# Shaping a minibinder against a DUF6285 protein

Let's begin with a tyrosine. It sits on a helix of our target, a DUF6285 domain-containing protein from Pseudomonadota, and offers a partner both an aromatic ring to lean on and a hydroxyl for hydrogen bonding.

Here is the target: MINQPDGAALLDVARRTLMEQLLPVLPPDEAYAARMVARAMGIAARELQQGPAYHTDTASAIARFLQQAGLGDLPADERTLDRLIRERRLSEQDQPALAELLMALTRRKLALSNPRFPS

And here is our starting minibinder, 72 residues long: SSEKEEAGQLIEELEGMVKENPEDAELQLGIKPDSPERKKFFKVAKKAKKLVKKGKLEKAFEILEDFFDEIQ

In silico complex, binder last:
Amino acid sequence: MINQPDGAALLDVARRTLMEQLLPVLPPDEAYAARMVARAMGIAARELQQGPAYHTDTASAIARFLQQAGLGDLPADERTLDRLIRERRLSEQDQPALAELLMALTRRKLALSNPRFPS
Amino acid sequence: SSEKEEAGQLIEELEGMVKENPEDAELQLGIKPDSPERKKFFKVAKKAKKLVKKGKLEKAFEILEDFFDEIQ
Repeated sequence: MINQPDGAALLDVARRTLMEQLLPVLPPDEAYAARMVARAMGIAARELQQGPAYHTDTASAIARFLQQAGLGDLPADERTLDRLIRERRLSEQDQPALAELLMALTRRKLALSNPRFPS
Repeated sequence: SSEKEEAGQLIEELEGMVKENPEDAELQLGIKPDSPERKKFFKVAKKAKKLVKKGKLEKAFEILEDFFDEIQ
């Protein structure tokens, strides 16, 4: 192999090696843990492939929502959003935009879990 | 509307993950296999889908977020 792969490609090689060579020889009691490790590698690889653009899109969406809600001075991150929801600092007129934002964040979790795995 | 349809599909995709991909459900959602939290998730998801049908999208995803916060 001439090229050194990036971090996502290295994780994918490690994940495939675990699933194809190690998992089949593990006792059944260990199989779930091995699949967990493989899933974590896949998630991390997909997150690395999405990189700063993924985080910028999320932060931009939160920032636009916060500015629309009159809270543009607050940090545009998920911790701040969760705190505002728990403290009920968001008005009723912001509810449609909040729902759209929460759905987008949920879609992100699902997209990172998509396995790329031959059978 | 198309937003209601998308919201319902998203909840069903979460349900599919919990039903069919226990490793991903634990890693991404915090739901362990064969747990009381798993049973409660399906009850909360059912309520959220009813709220979506009524057009109460914000409340639907709030009860899901409350559930995920509770099990952490």

That tyrosine is the target's Y32, and the binder's second helix lies against it and against target M36, R39 and I43. The binder's first and fourth helices meet the target helix carrying L102, M103 and L110. Every structure and every change in binding here comes from computation, with nothing measured in the lab. Mutations are always in the binder, and each round starts from, and is compared with, the best design so far.

## Round 1: A7->I and L57->F

We first assess A7->I with L57->F, and predicted binding is weaker than the starting design's. A7, on the binder's first helix, rests against target M103, while L57, on its fourth, only grazes target A99. The variant cannot be placed reliably on the target, so we cannot see what either larger side chain does.

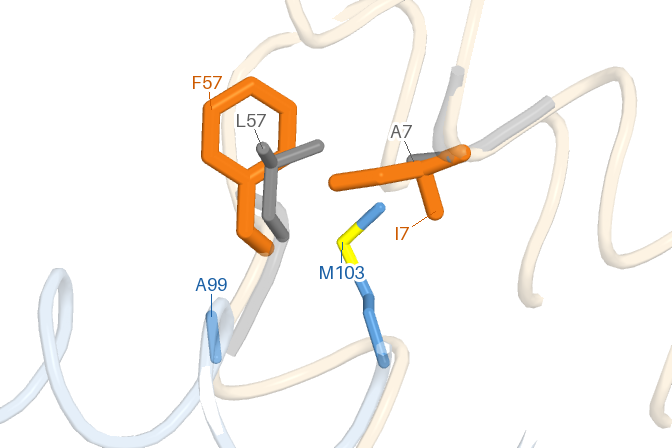
A7->I and L57->F are overlaid on the earlier pose near target A99 and M103, with old side chains gray, new ones orange and target residues blue. These views use one predicted model apiece and draw its polar contacts as dashes; the text follows the consensus of the predictions, so the two can differ.

## Round 2: L27->F

For L27->F, the predicted outcome is a loss of affinity. This second-helix leucine nestles among target M36, R39, A40 and I43. Phenylalanine is also hydrophobic, yet yields no trustworthy complex, perhaps because its rigid ring is too bulky for the space.

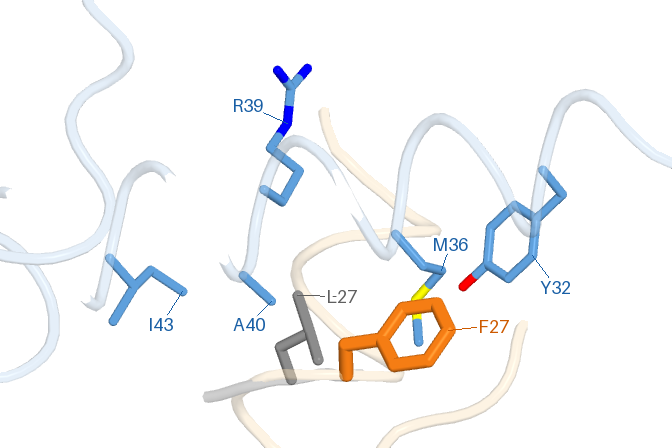
L27->F is overlaid on the earlier pose among target Y32, M36, R39, A40 and I43.

## Round 3: A7->I

We check A7->I alone in silico, and it looks like a downgrade. With no dependable pose we can only infer why: alanine already reaches target M103, and a branched side chain may push the helices apart.

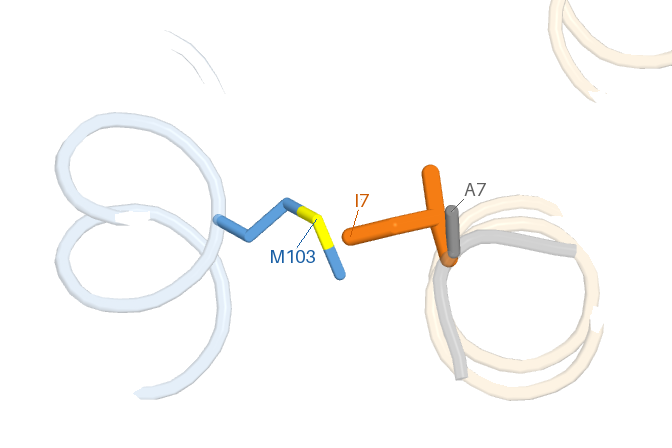
A7->I is overlaid on the earlier pose beside target M103.

## Round 4: L10->I, L14->M and F61->L

The variant assessed here carries L10->I, L14->M and F61->L, and its modelled binding is weaker. The first-helix leucines together cover target M103, T106, R107 and L110, and the fourth-helix phenylalanine meets target L102 and M103. All stay hydrophobic, yet the pose becomes uncertain. Shape probably matters, though we cannot say at which position.

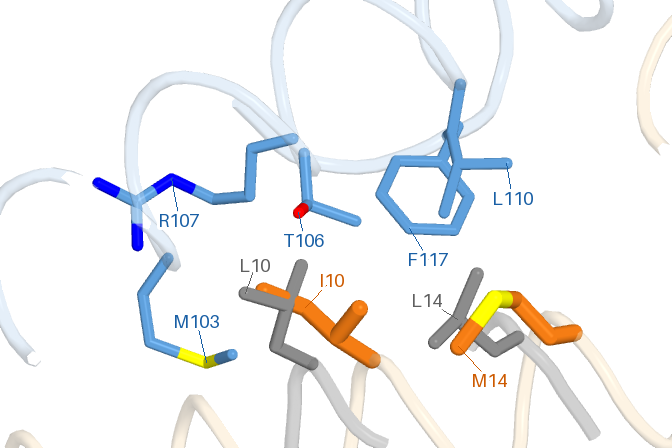
L10->I and L14->M appear with target M103, T106, R107, L110 and F117.

## Round 5: L14->M, E26->W and Q28->E

For L14->M, E26->W and Q28->E, the prediction is lower affinity. On the binder's second helix, E26 hydrogen-bonds to target Y32, and Q28 to target S113 and the backbone of K109. Charged glutamate cannot donate a hydrogen bond as glutamine can. That may contribute, but the mutations come together and leave no reliable structure.

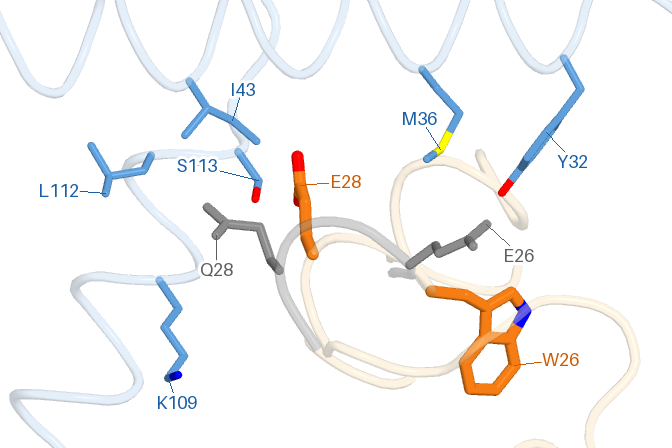
Q28->E and E26->W are overlaid on the earlier pose near target Y32, M36, K109 and S113.

## Round 6: E13->F and Q28->L

Checked computationally, E13->F with Q28->L looks like a step down. Binder E13, on the first helix, only brushes target L110. Leucine at binder position 28 might still touch target I43, but its side chain cannot hydrogen-bond. No convincing pose emerges to test that explanation.

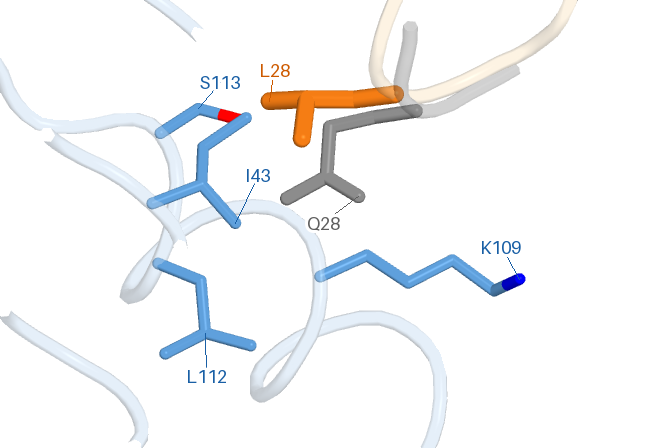
Q28->L is overlaid on the earlier pose among target I43, K109, L112 and S113.

## Round 7: L29->K

Now it is L29->K we assess, and its computed binding is weaker. This second-helix leucine hardly reaches target K109, and the variant's placement is uncertain, so the contacts explain little. Repulsion between the lysines is one possibility.

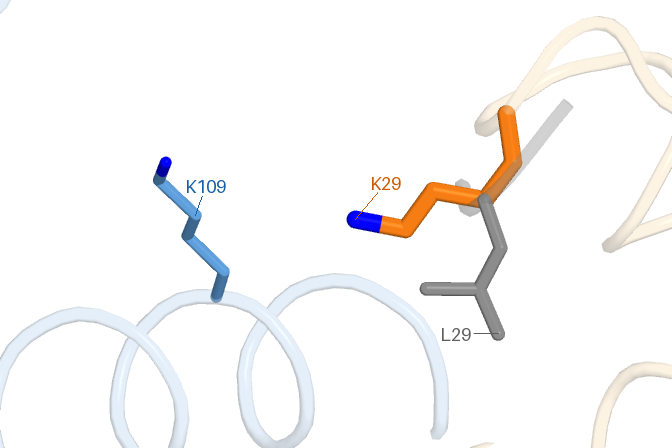
L29->K appears beside target K109.

## Round 8: Q28->F

For Q28->F, the expected outcome is a loss of affinity. There is no credible pose, but this time the glutamine changes alone. A plausible reading is that a hydrophobic ring cannot make up for the hydrogen bonds to target S113 and the K109 backbone.

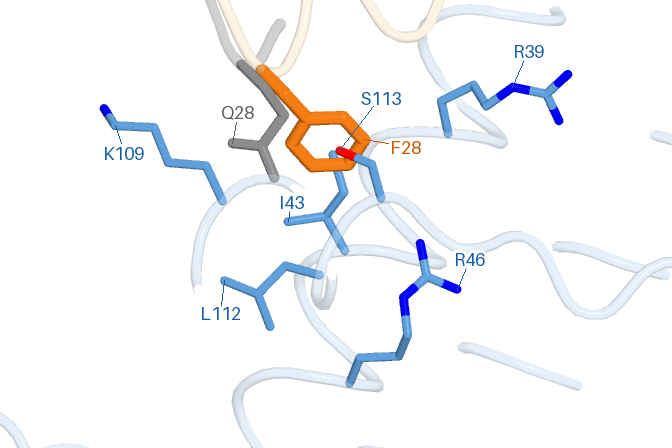
Q28->F is overlaid on the earlier pose near target I43, K109, L112 and S113.

## Round 9: L27->T

We try L27->T in silico, and it looks like a poorer binder, with no settled pose. Threonine is shorter and more polar than leucine, and may underfill the space by target M36 and I43. Taken with round 2, this suggests a preference for a medium-sized hydrophobic side chain.

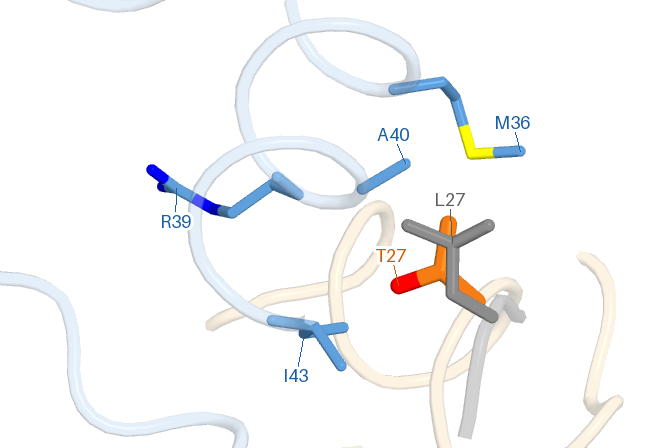
L27->T is overlaid on the earlier pose among target M36, R39, A40 and I43.

## Round 10: E65->F

Next we assess E65->F, and predicted binding is stronger than that of the best design so far. The glutamate, on the binder's fourth helix, sits near target D82, negative against negative. Phenylalanine removes that charge and lies against target L102, and either effect could help. Binder E6 also gains contact with target M103, and binder E13 with target F117. We carry this mutation forward.

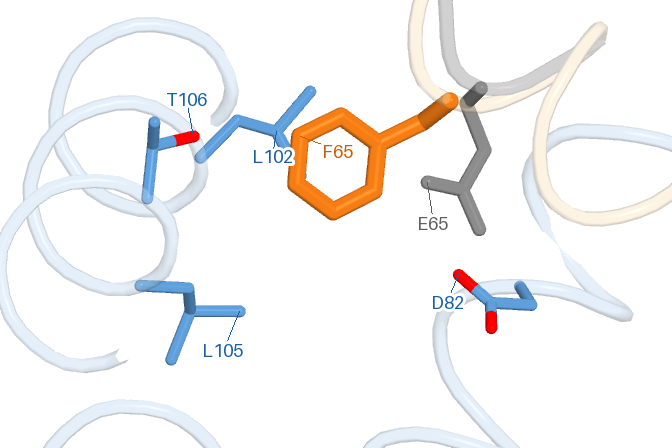
E65->F appears with target D82, L102, L105 and T106.

## Round 11: L10->Y and E62->L

For L10->Y with E62->L, the predicted outcome is a large loss of affinity. Going in, binder L10 touches target M103, R107 and F117, and binder E62, on the fourth helix, forms a salt bridge with target R88. Tyrosine may crowd its neighbours, and leucine cannot keep the bridge, but no reliable complex shows which matters.

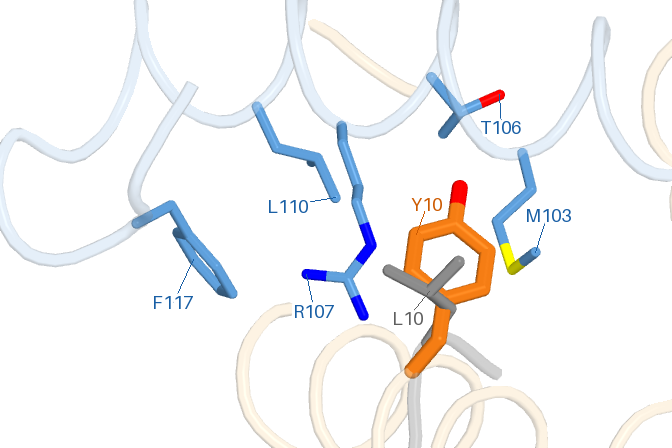
L10->Y appears among target M103, T106, R107, L110 and F117.

## Round 12: E3->K

Checked in silico, E3->K looks like an upgrade. This first-helix glutamate faces another negative charge, target E100. Lysine instead rests against that residue and forms a salt bridge, apparently turning repulsion into attraction. We keep it.

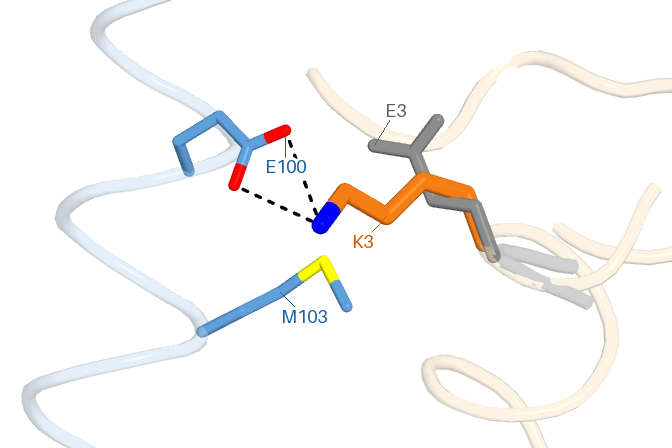
E3->K appears with target E100 and M103.

## Round 13: L27->F, P33->G and F61->Y

Here we assess L27->F, P33->G and F61->Y together, and modelled binding is far weaker, with no dependable pose. The first already lost on its own. Glycine also removes a loop proline that leans on target Y32, and tyrosine brings a hydroxyl toward target L102, M103 and T106. Any of these could contribute.

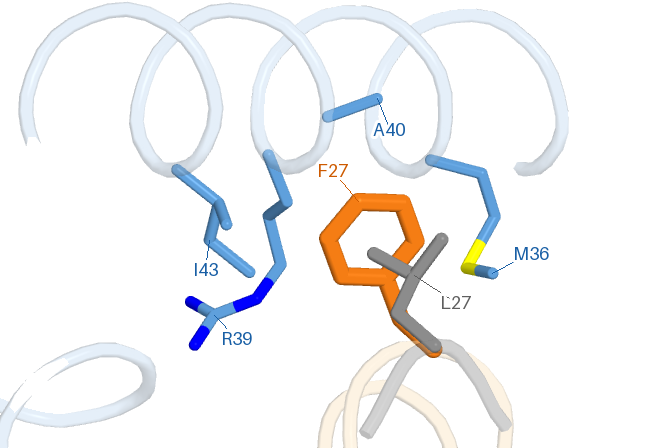
L27->F appears among target M36, R39, A40 and I43.

## Round 14: E13->A and F68->R

For E13->A with F68->R, the predicted outcome is a gain of affinity. Binder F68, on the fourth helix, has no lasting target contact, whereas arginine forms salt bridges with target E78 and D82, despite target K109 nearby. Alanine keeps the glutamate's contacts with target L110 and F117, while binder M17 loses touch with target L110. The bridges are a tempting explanation, but neither mutation is tested alone. Both go forward.

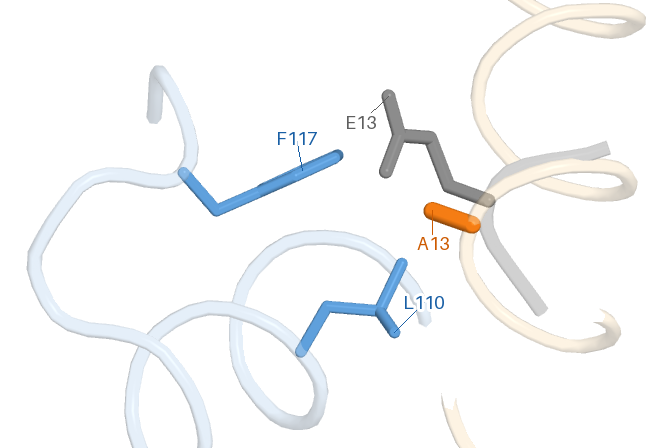
E13->A appears beside target L110 and F117.

## Round 15: E23->D and F61->Y

We check E23->D with F61->Y computationally, and it looks like a severe downgrade. Binder E23, on the second helix, stretches along target Y32, M36 and R39 and pairs with target R35. Aspartate may be too short for this job. But the pose is unresolved, and F61->Y also features in round 13's large predicted loss.

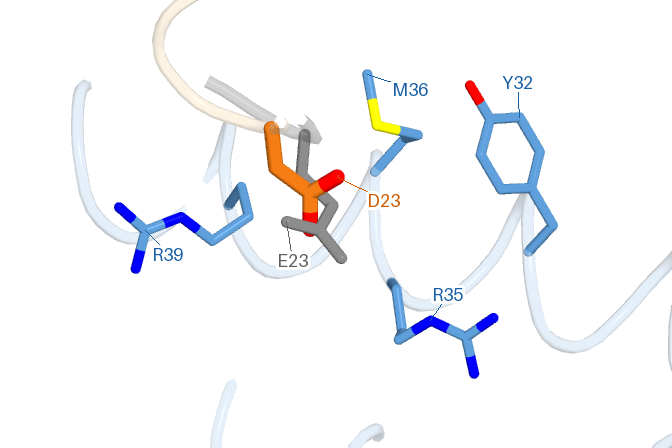
E23->D appears with target Y32, R35, M36 and R39.

## Round 16: V18->A

This time we assess V18->A, and computed binding is on par with the best design so far. Neither side chain at this first-helix position holds a contact with the target, which fits the result. We leave the design as it is.

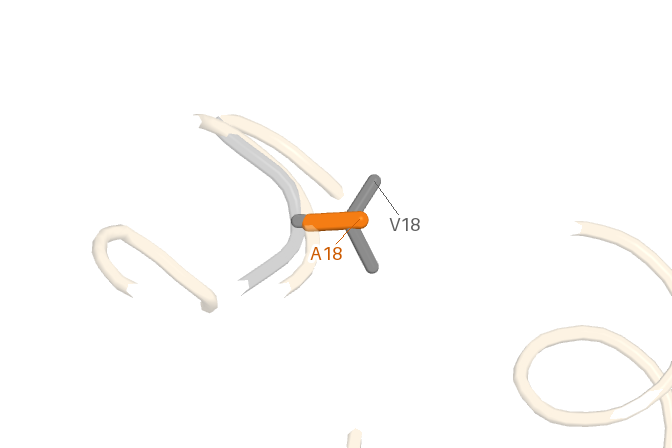
V18->A appears with no target residue close enough to draw.

## Round 17: P22->F and Q28->Y

For P22->F with Q28->Y, the prediction is a large drop in affinity. Binder position 22, on the second helix, keeps its backbone hydrogen bond to target Y32 but stops nestling against it. The new tyrosine touches target I43, K109, L112 and S113, yet makes none of glutamine's hydrogen bonds. Binder E23 also loses contact with target R39. The missing bonds fit our earlier reading of binder Q28, though losing the proline may matter too.

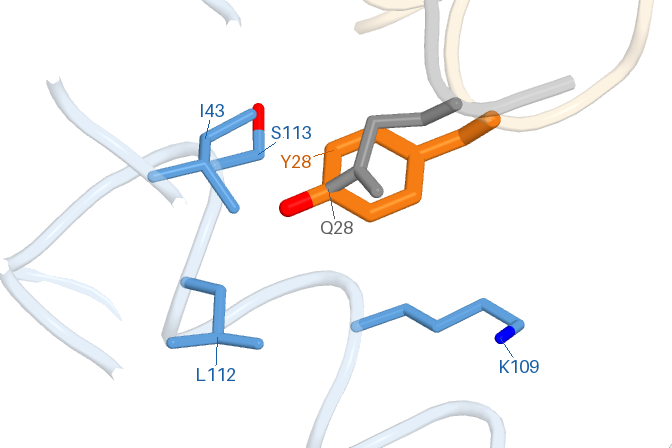
Q28->Y appears among target I43, K109, L112 and S113.

## Round 18: V18->A, F61->M and D66->K

Checked in silico, V18->A, F61->M and D66->K together look like an upgrade. The alanine remains out of contact. Methionine keeps target L102 and M103 and trades target T106 for A99. On the same binder helix, lysine gives up aspartate's salt bridge and backbone hydrogen bond to target R86, touching target I85 and approaching the positive R88.

Binder E6, E62 and F65 also lose contact with target M103, I85 and L105, respectively. Flexible methionine may fit better, but the contacts do not really explain the gain. We keep all three.

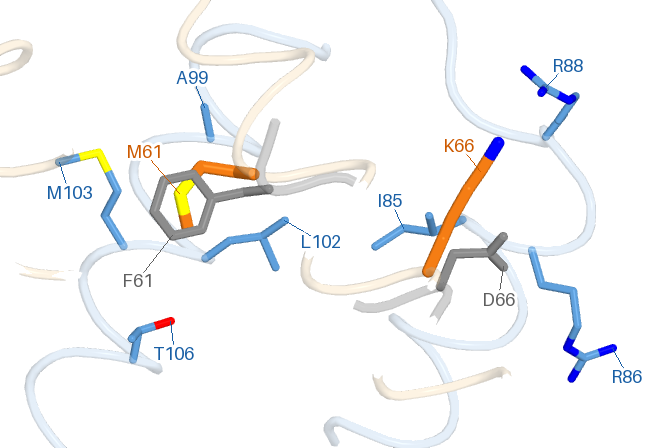
F61->M and D66->K appear with target I85, R86, R88, A99, L102 and M103.

## Round 19: A7->L and R68->W

The variant assessed now carries A7->L and R68->W, and its predicted binding is far weaker. Leucine still touches target M103, but tryptophan loses the salt bridges to target E78 and D82 and finds no steady partner. Binder M17 regains target L110 as binder A13 loses it. Binder D24 loses its hydrogen bond to target S113, and binder K66 leaves target I85. Both the lost bridges and extra bulk at binder position 7 are plausible causes.

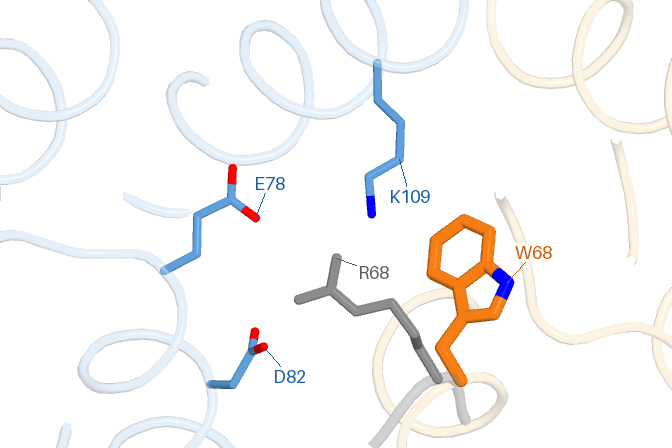
R68->W appears with target E78, D82 and K109.

## What this target wants

The best design overall comes from round 18. It carries E3->K, E13->A, V18->A, F61->M, E65->F, D66->K and F68->R, and is predicted to bind far better than the start, with a confidently modelled interface.

Here is its sequence: SSKKEEAGQLIEALEGMAKENPEDAELQLGIKPDSPERKKFFKVAKKAKKLVKKGKLEKAMEILFKFRDEIQ

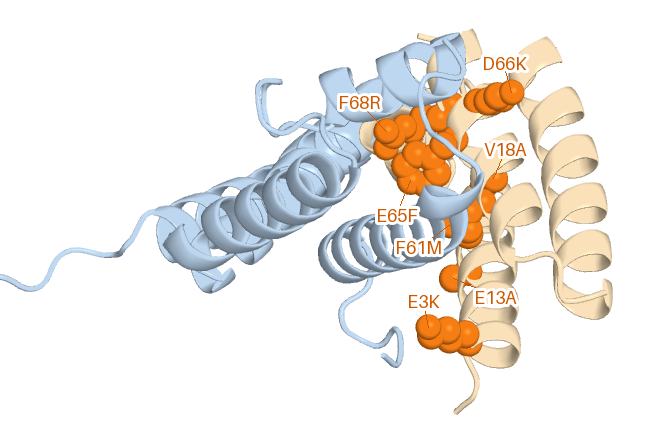
The final complex shows the target in pale blue, the binder in pale orange and the changed side chains as orange spheres.

On the binder's second helix, the predictions favor keeping a medium hydrophobic side chain, leucine, at 27, against target M36 and I43, and a hydrogen-bonding glutamine at 28, by target K109 and S113. Binder P22 and E26 hold target Y32, while binder E23 and D24 pair with target R35 and R39, though none of these four is tested alone.

Along the target's M103 helix, they favor a small residue at binder position 7 and a hydrophobic one at 65. On evidence from combined mutations only, they also favor leucines at 10 and 14 and methionine at 61. Facing the target's acidic patches, they favor positive charge: lysine at binder position 3, whose contact with target E100 persists although the salt bridge does not, and probably arginine at 68, by target E78 and D82.

So the predictions steer us away from extra bulk at binder positions 7 and 27, from a small polar residue at 27, from trading the hydrogen bonds at 28 for hydrophobic contact, and from glutamate at 3 and 65, where the target is already negative.